# A minibinder against a HicA family toxin

The binder covers a stretch of strands and loops on its target, a type II toxin-antitoxin system HicA family toxin from Burkholderiales, and reaches onto a neighbouring helix. This surface mixes aromatic rings with polar and charged side chains.

Target sequence: MSRNLLHKSKLDAFKAWLDQAGIEHRPPRGEFQVLQVKTKNGQWQCVFDRLDAQEHYTVAWSLESIVRAYIRERGTKSGGGGNV

Starting binder sequence: HNDDEMTKKELKAFKKFMMATYVKLREAGRPLKEIMGEEAAMGIIFILIFREGLKVFPGLSKKAIRREVKRFVKDMVLNEENSQKFINLIDKQ

Folding the sequences together gives this model.
């Protein structure tokens, strides 16, 4: 189920999209994390390594809407610039 | 001391187990999250990870499993108040 998953090859593109969308992110801490992202309520939440052969990261529940927004915008035009 | 330690291979397997179980329980726990909220649902998920860990890894000590689940909580939960709340739940198990 891909609605809460981010493909590993898209991590850098996702970070660039977060920058364009004005969504804060910072480096991971600890051994299960690959990225921390700030949600609208000001809480930091994680993108996680599944530690398996799967091609996707998983994300905290509260980040799923952000990941879905990225996936939707990537499917239309990732360089559009007007989406936040 | 030595009985309470995981080997490198055991630790790697247990970390994979915790993460795989977390992913499965998140999907199964979506209705619970909607009813009782994310924090309460996460607490249940961590308790279940601990209890399943005891079943799946009977050769590992309860103390070692508790320690690693508590470390997992600290990694998965960035909010310190919530993290400590979940750690306390694992300590009661």
């Amino acid at each position: 189920m891909s609605r809460n998953l981010l493909h590993k090859s898209k991590l850098d593109a996702f970070k660039a999209w977060l920058d364009q969308a004005g969504i804060e992110h910072r480096p991971p801490r600890g051994e299960f994390q690959v990225l921390q992202v700030k949600t609208k309520n000001g809480q930091w939440q994680c993108v996680f390594d599944r530690l398996d052969a799967q091609e996707h990261y998983t994300v905290a529940w509260s980040l799923e809407s952000i990941v879905r927004a990225y996936i939707r915008e990537r499917g239309t035009k990732s360089g559009g610039g007007g989406n936040v | 001391h030595n009985d309470d330690e995981m080997t490198k291979k055991e630790l790697k397997a247990f970390k994979k187990f915790m993460m795989a179980t977390y992913v499965k329980l998140r999907e199964a726990g979506r209705p619970l999250k909607e009813i009782m909220g994310e924090e309460a649902a996460m607490g249940i998920i961590f308790i279940l990870i601990f209890r399943e860990g005891l079943k799946v890894f009977p050769g590992l000590s309860k103390k070692a499993i508790r320690r690693e689940v508590k470390r997992f909580v600290k990694d998965m939960v960035l909010n310190e108040e919530n993290s400590q709340k979940f750690i306390n739940l694992i300590d009661k198990q």

All structures and effects described here come from computation, not from laboratory measurement. Each design makes substitutions in the current lead, the best binder so far, and is compared with it. Residues belong to the binder unless assigned to the target.

## Helix 1 beside the target's helix

Design 1. What does R30G do to the starting binder?

Prediction: Predicted binding is essentially unchanged. R30, in helix 1, forms a salt bridge with target E64, whereas glycine makes no lasting contact. The bridge therefore seems dispensable, and the starting binder remains the current lead.

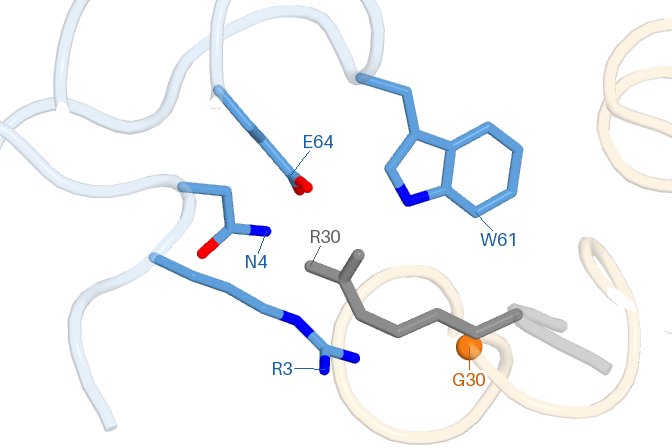
R30G is shown near target W61 and E64, with the old side chain in gray, the new one in orange and target residues in blue. Each close-up shows one of several predicted models, with close polar atoms joined by dashes; the text follows the consensus of the predictions, so the two can differ.

Design 2. How does R26Y/E27W fare in the same helix?

Prediction: It scores far below the current lead. R26 bridges to target E64 and hydrogen-bonds to the backbone of target V59. Tyrosine loses both links, although it still rests on target A60 and W61 and bonds to the latter's backbone. W27 reaches target N4, where E27 had no stable partner. Either substitution could be responsible.

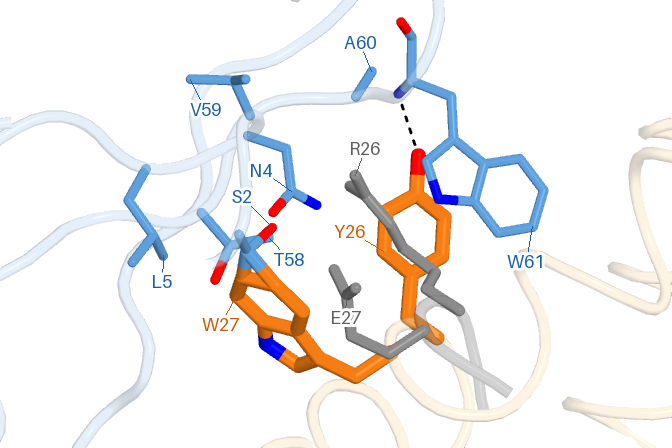
R26Y/E27W is shown with target N4, V59, A60 and W61.

## The binder's loop and the target's arginines

Design 3. What follows from L78E, in a binder loop?

Prediction: It is predicted to strengthen binding. Leucine lies against target Q36, W44, Q45 and C46. Glutamate stays against target Q36 and W44, hydrogen-bonds to that glutamine and forms salt bridges with target R26 and R29. A polar side chain probably suits these polar neighbours better. L78E is carried forward.

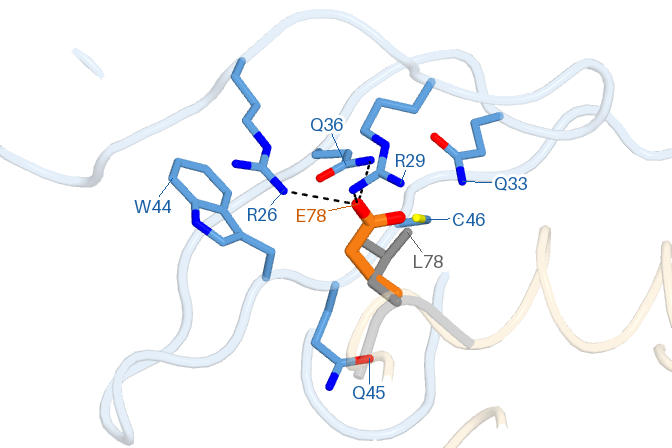
L78E appears among target R26, R29, Q36 and W44.

Design 4. How does V23E, in helix 1, compare?

Prediction: It underperforms in silico. Valine touches target R50, and glutamate keeps that contact while adding a salt bridge. The contacts do not explain the loss, though stripping water from a charged group may cost more than the bridge returns.

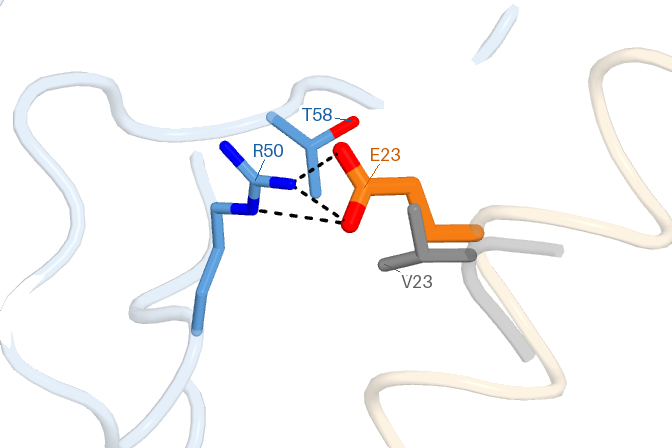
V23E is drawn beside target R50 and T58.

## Along the face of helix 1

Design 5. What happens with R26K?

Prediction: Predicted binding is improved. Like arginine, lysine bonds to the backbone of target V59, touches target W61 and pairs with target E64. It gives up a hydrogen bond to target T58 but adds one from its own backbone to target W61. Y22 now meets target F48 and V23 meets target T58, suggesting that the smaller residue lets the helix settle more snugly. R26K joins the current lead.

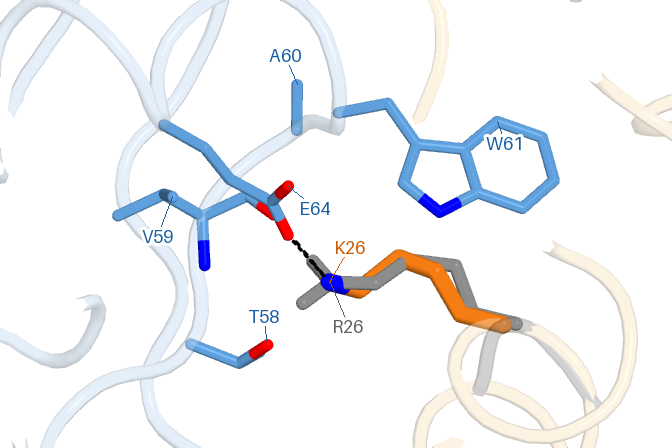
R26K is shown with target T58, V59, W61 and E64.

Design 6. Where does K15F/K26E stand?

Prediction: The pair brings a large predicted loss. In the current lead, K15 pairs with target E31 and K26 with target E64. The variant cannot be placed reliably on the target, so its contacts are unknown. Repulsion between E26 and target E64 is plausible, but the two substitutions cannot be separated.

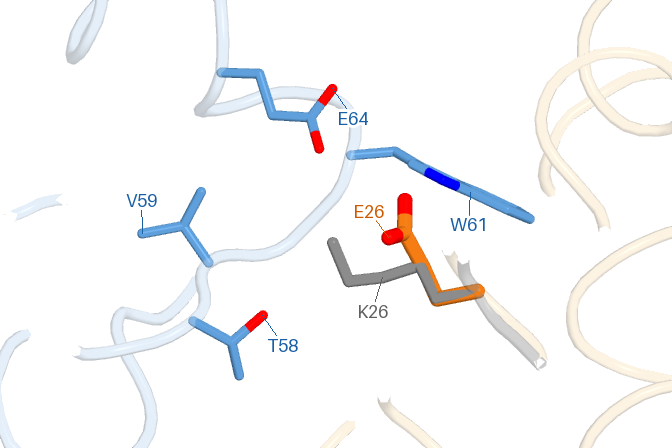
K26E, with the variant laid onto the earlier design's pose, is shown near target V59, W61 and E64.

Design 7. What is the effect of Y22R/R30Y?

Prediction: It is predicted to weaken binding. Arginine at 22 touches target F48, as tyrosine does. Y30 trades the salt bridge with target E64 for a hydrogen bond and also leans on target R3 and W61. The wider contact brings no net benefit, and this pair alone cannot show which change is costly.

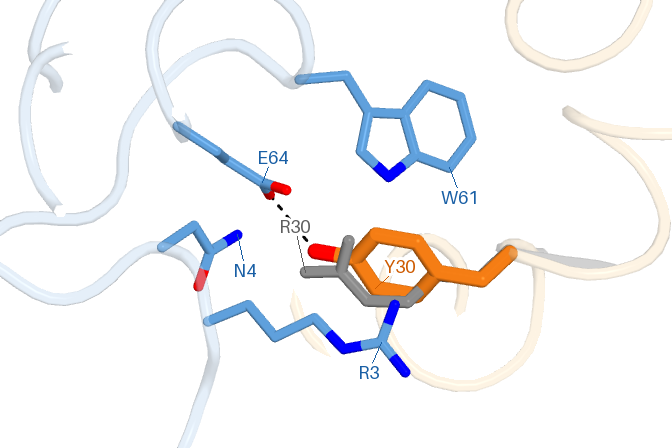
R30Y appears with target R3, W61 and E64.

## Helix 4

Design 8. Does K92Q make a difference?

Prediction: It scores about level with the current lead. Neither side chain holds a contact with the target, which probably explains the indifference. A backbone hydrogen bond appears from K74 to target R29, but the substitution is not kept.

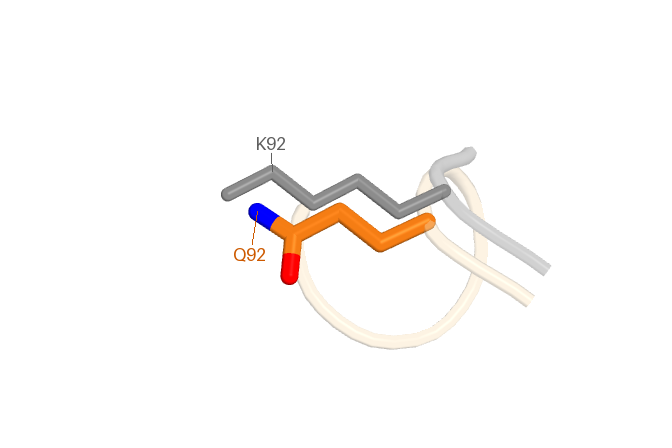
K92Q is shown with no target residue close enough to draw.

## Beside the target's tryptophans

Design 9. What does K26L do?

Prediction: Predicted binding is reduced. Leucine preserves the contacts with target W61 but has no amine to offer the backbone of target V59 or the carboxylate of target E64. This site appears to want a positive hydrogen-bond donor as well as a nonpolar stalk.

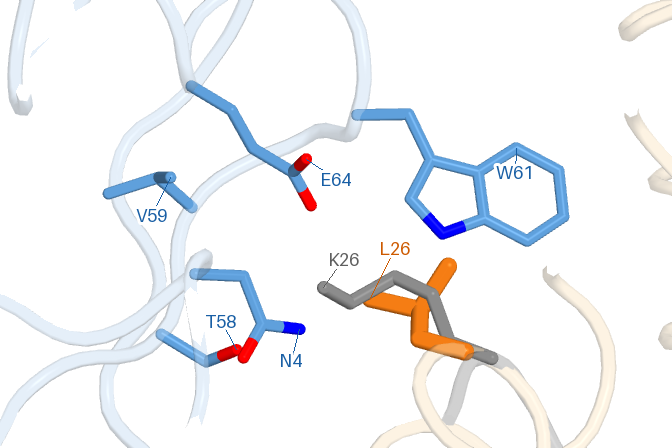
K26L is drawn with target V59, W61 and E64.

Design 10. How does the loop respond to E78F?

Prediction: The design underperforms in silico by a wide margin. Phenylalanine lies against target R26, R29, Q36 and W44, but the salt bridges to those arginines vanish, as do the hydrogen bonds to target Q33 and Q36. Bulk seems a poor replacement for polar partners here.

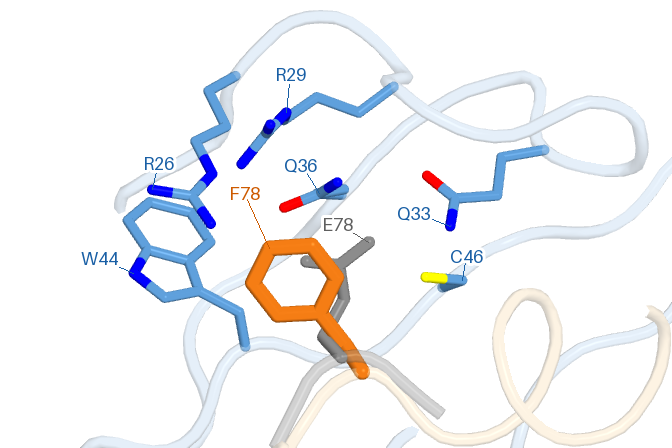
E78F is shown among target R26, R29, Q33, Q36 and W44.

## Around the target's phenylalanines

Design 11. What comes of K15N, in helix 1?

Prediction: Predicted binding hardly moves. Asparagine still touches target F32 and replaces the salt bridge to target E31 with a hydrogen bond. R71 picks up a bridge to that glutamate, which may compensate. The current lead keeps K15.

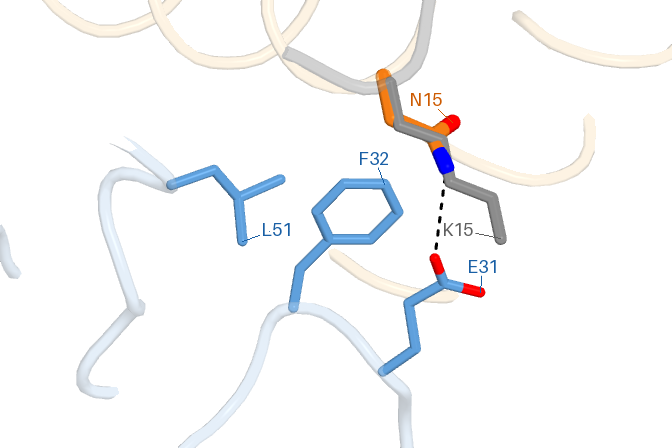
K15N appears beside target E31 and F32.

Design 12. And M19L, one turn along?

Prediction: It is predicted to weaken binding sharply. Methionine nestles against target F32, F48 and R50. Leucine loses target F48 and meets target L51 instead, while E78 loses its hydrogen bond to target Q33. Methionine's flexible, unbranched chain probably reaches where leucine cannot.

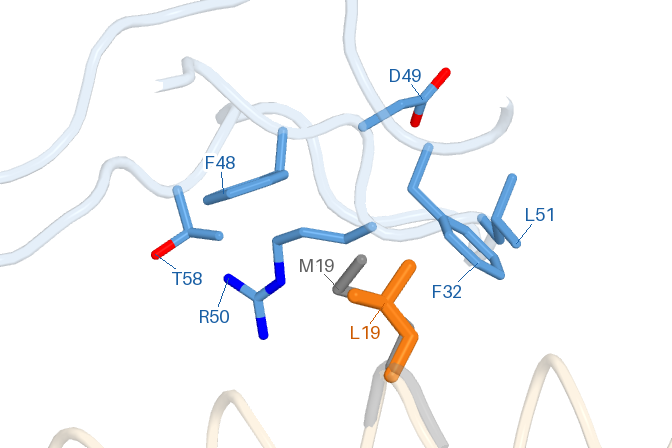
M19L is shown with target F32, F48, R50 and L51.

## Helix 2 and the binder's loop

Design 13. How does E38P/E78N compare?

Prediction: It outperforms the current lead in silico. In helix 2, proline rests on target W61 as glutamate does. N78 gives up the salt bridges to target R26 and R29, keeps hydrogen bonds to target Q33 and Q36, bonds to the backbone of target W44 and touches target C46. K26 also loses its bridge to target E64. Well-placed hydrogen bonds may matter more than charge at 78, but neither substitution can take sole credit. Both are carried forward.

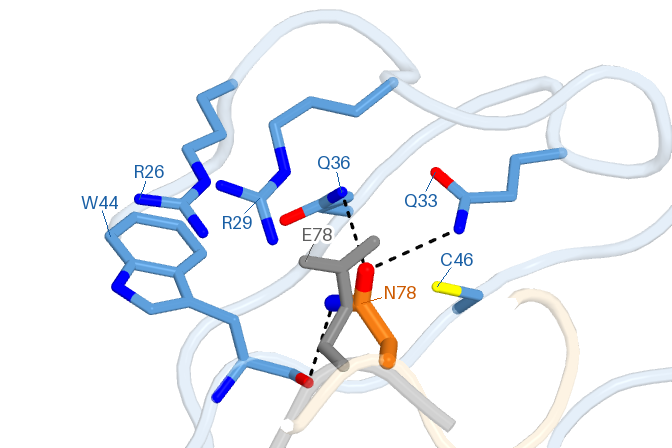
E78N is drawn with target Q33, Q36, W44 and C46.

## Helices 1 and 3 across the target's strands and loops

Design 14. What does Y22R do alone?

Prediction: It scores below the current lead. Both residues touch target F48, but an aromatic ring may be the better partner for it. Contacts shift elsewhere too: K26 regains its bridge to target E64 but loses a hydrogen bond to target T58, and D75 sits near the like charge of target E31.

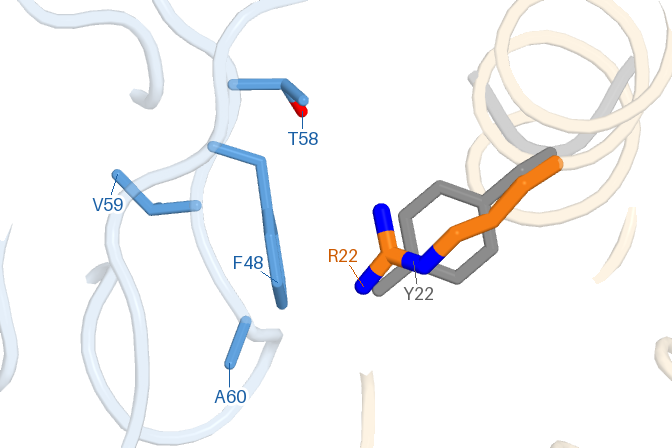
Y22R appears near target F48 and T58.

Design 15. What is the result of K16D, in helix 1?

Prediction: There is a large predicted loss. Both side chains only graze target L51, and N78 loses its hydrogen bond to target Q33. These contacts do not account for so large an effect, although the reversed charge may be unwelcome near target D52.

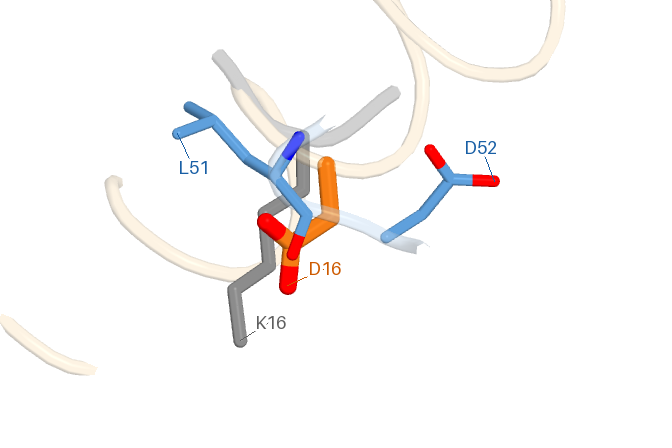
K16D is shown beside target L51 and D52.

Design 16. How does G29N/D75P fare?

Prediction: Predicted binding is about the same. Position 29, in helix 1, only brushes target W61 either way. In helix 3, proline loses aspartate's hydrogen bonds to the backbone of target E31 and F32, yet stays against that loop and keeps a backbone bond to target Q33. Close fit may offset the lost bonds. Neither substitution is kept.

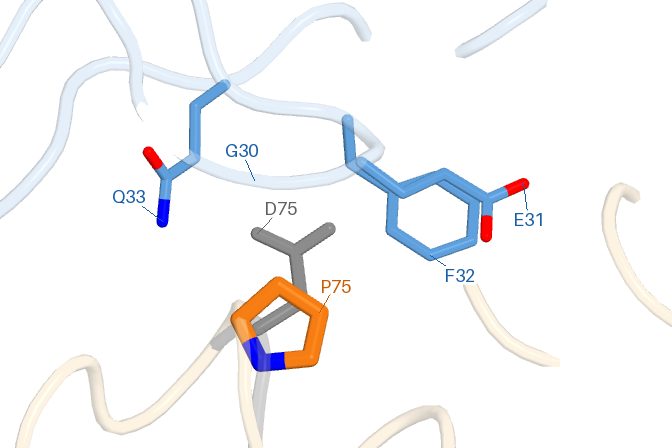
D75P is drawn with target G30, E31, F32 and Q33.

## The whole interface

The best binder is design 13, which carries R26K/E38P/L78N relative to the start and scores far above it in silico.

Final sequence: HNDDEMTKKELKAFKKFMMATYVKLKEAGRPLKEIMGPEAAMGIIFILIFREGLKVFPGLSKKAIRREVKRFVKDMVNNEENSQKFINLIDKQ

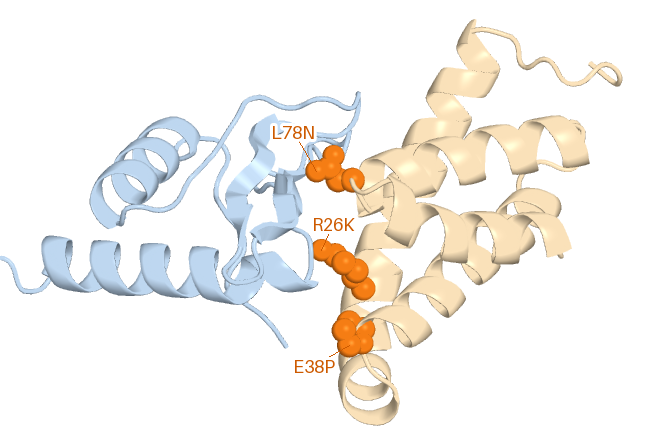
The final complex shows the target in pale blue and the binder in pale orange, with side chains that differ from the start as orange spheres.

The predictions favor a binder that covers the target's aromatic rings and supplies hydrogen bonds around them. M19, Y22, F72 and M76 cover target F32 and F48, with methionine preferred to leucine at 19 and tyrosine to arginine at 22. K26, K33, P38, A41, M42 and I45 surround target W61. Position 26 does best with lysine reaching the backbone of target V59, and position 78 with a polar side chain, asparagine or glutamate, that bonds to target Q33 and Q36.

The salt bridges at 15 and 30 appear replaceable. The predictions argue against hydrophobic residues at 26 or 78 and acidic residues at 16 or 23, even where a new contact or salt bridge looks attractive.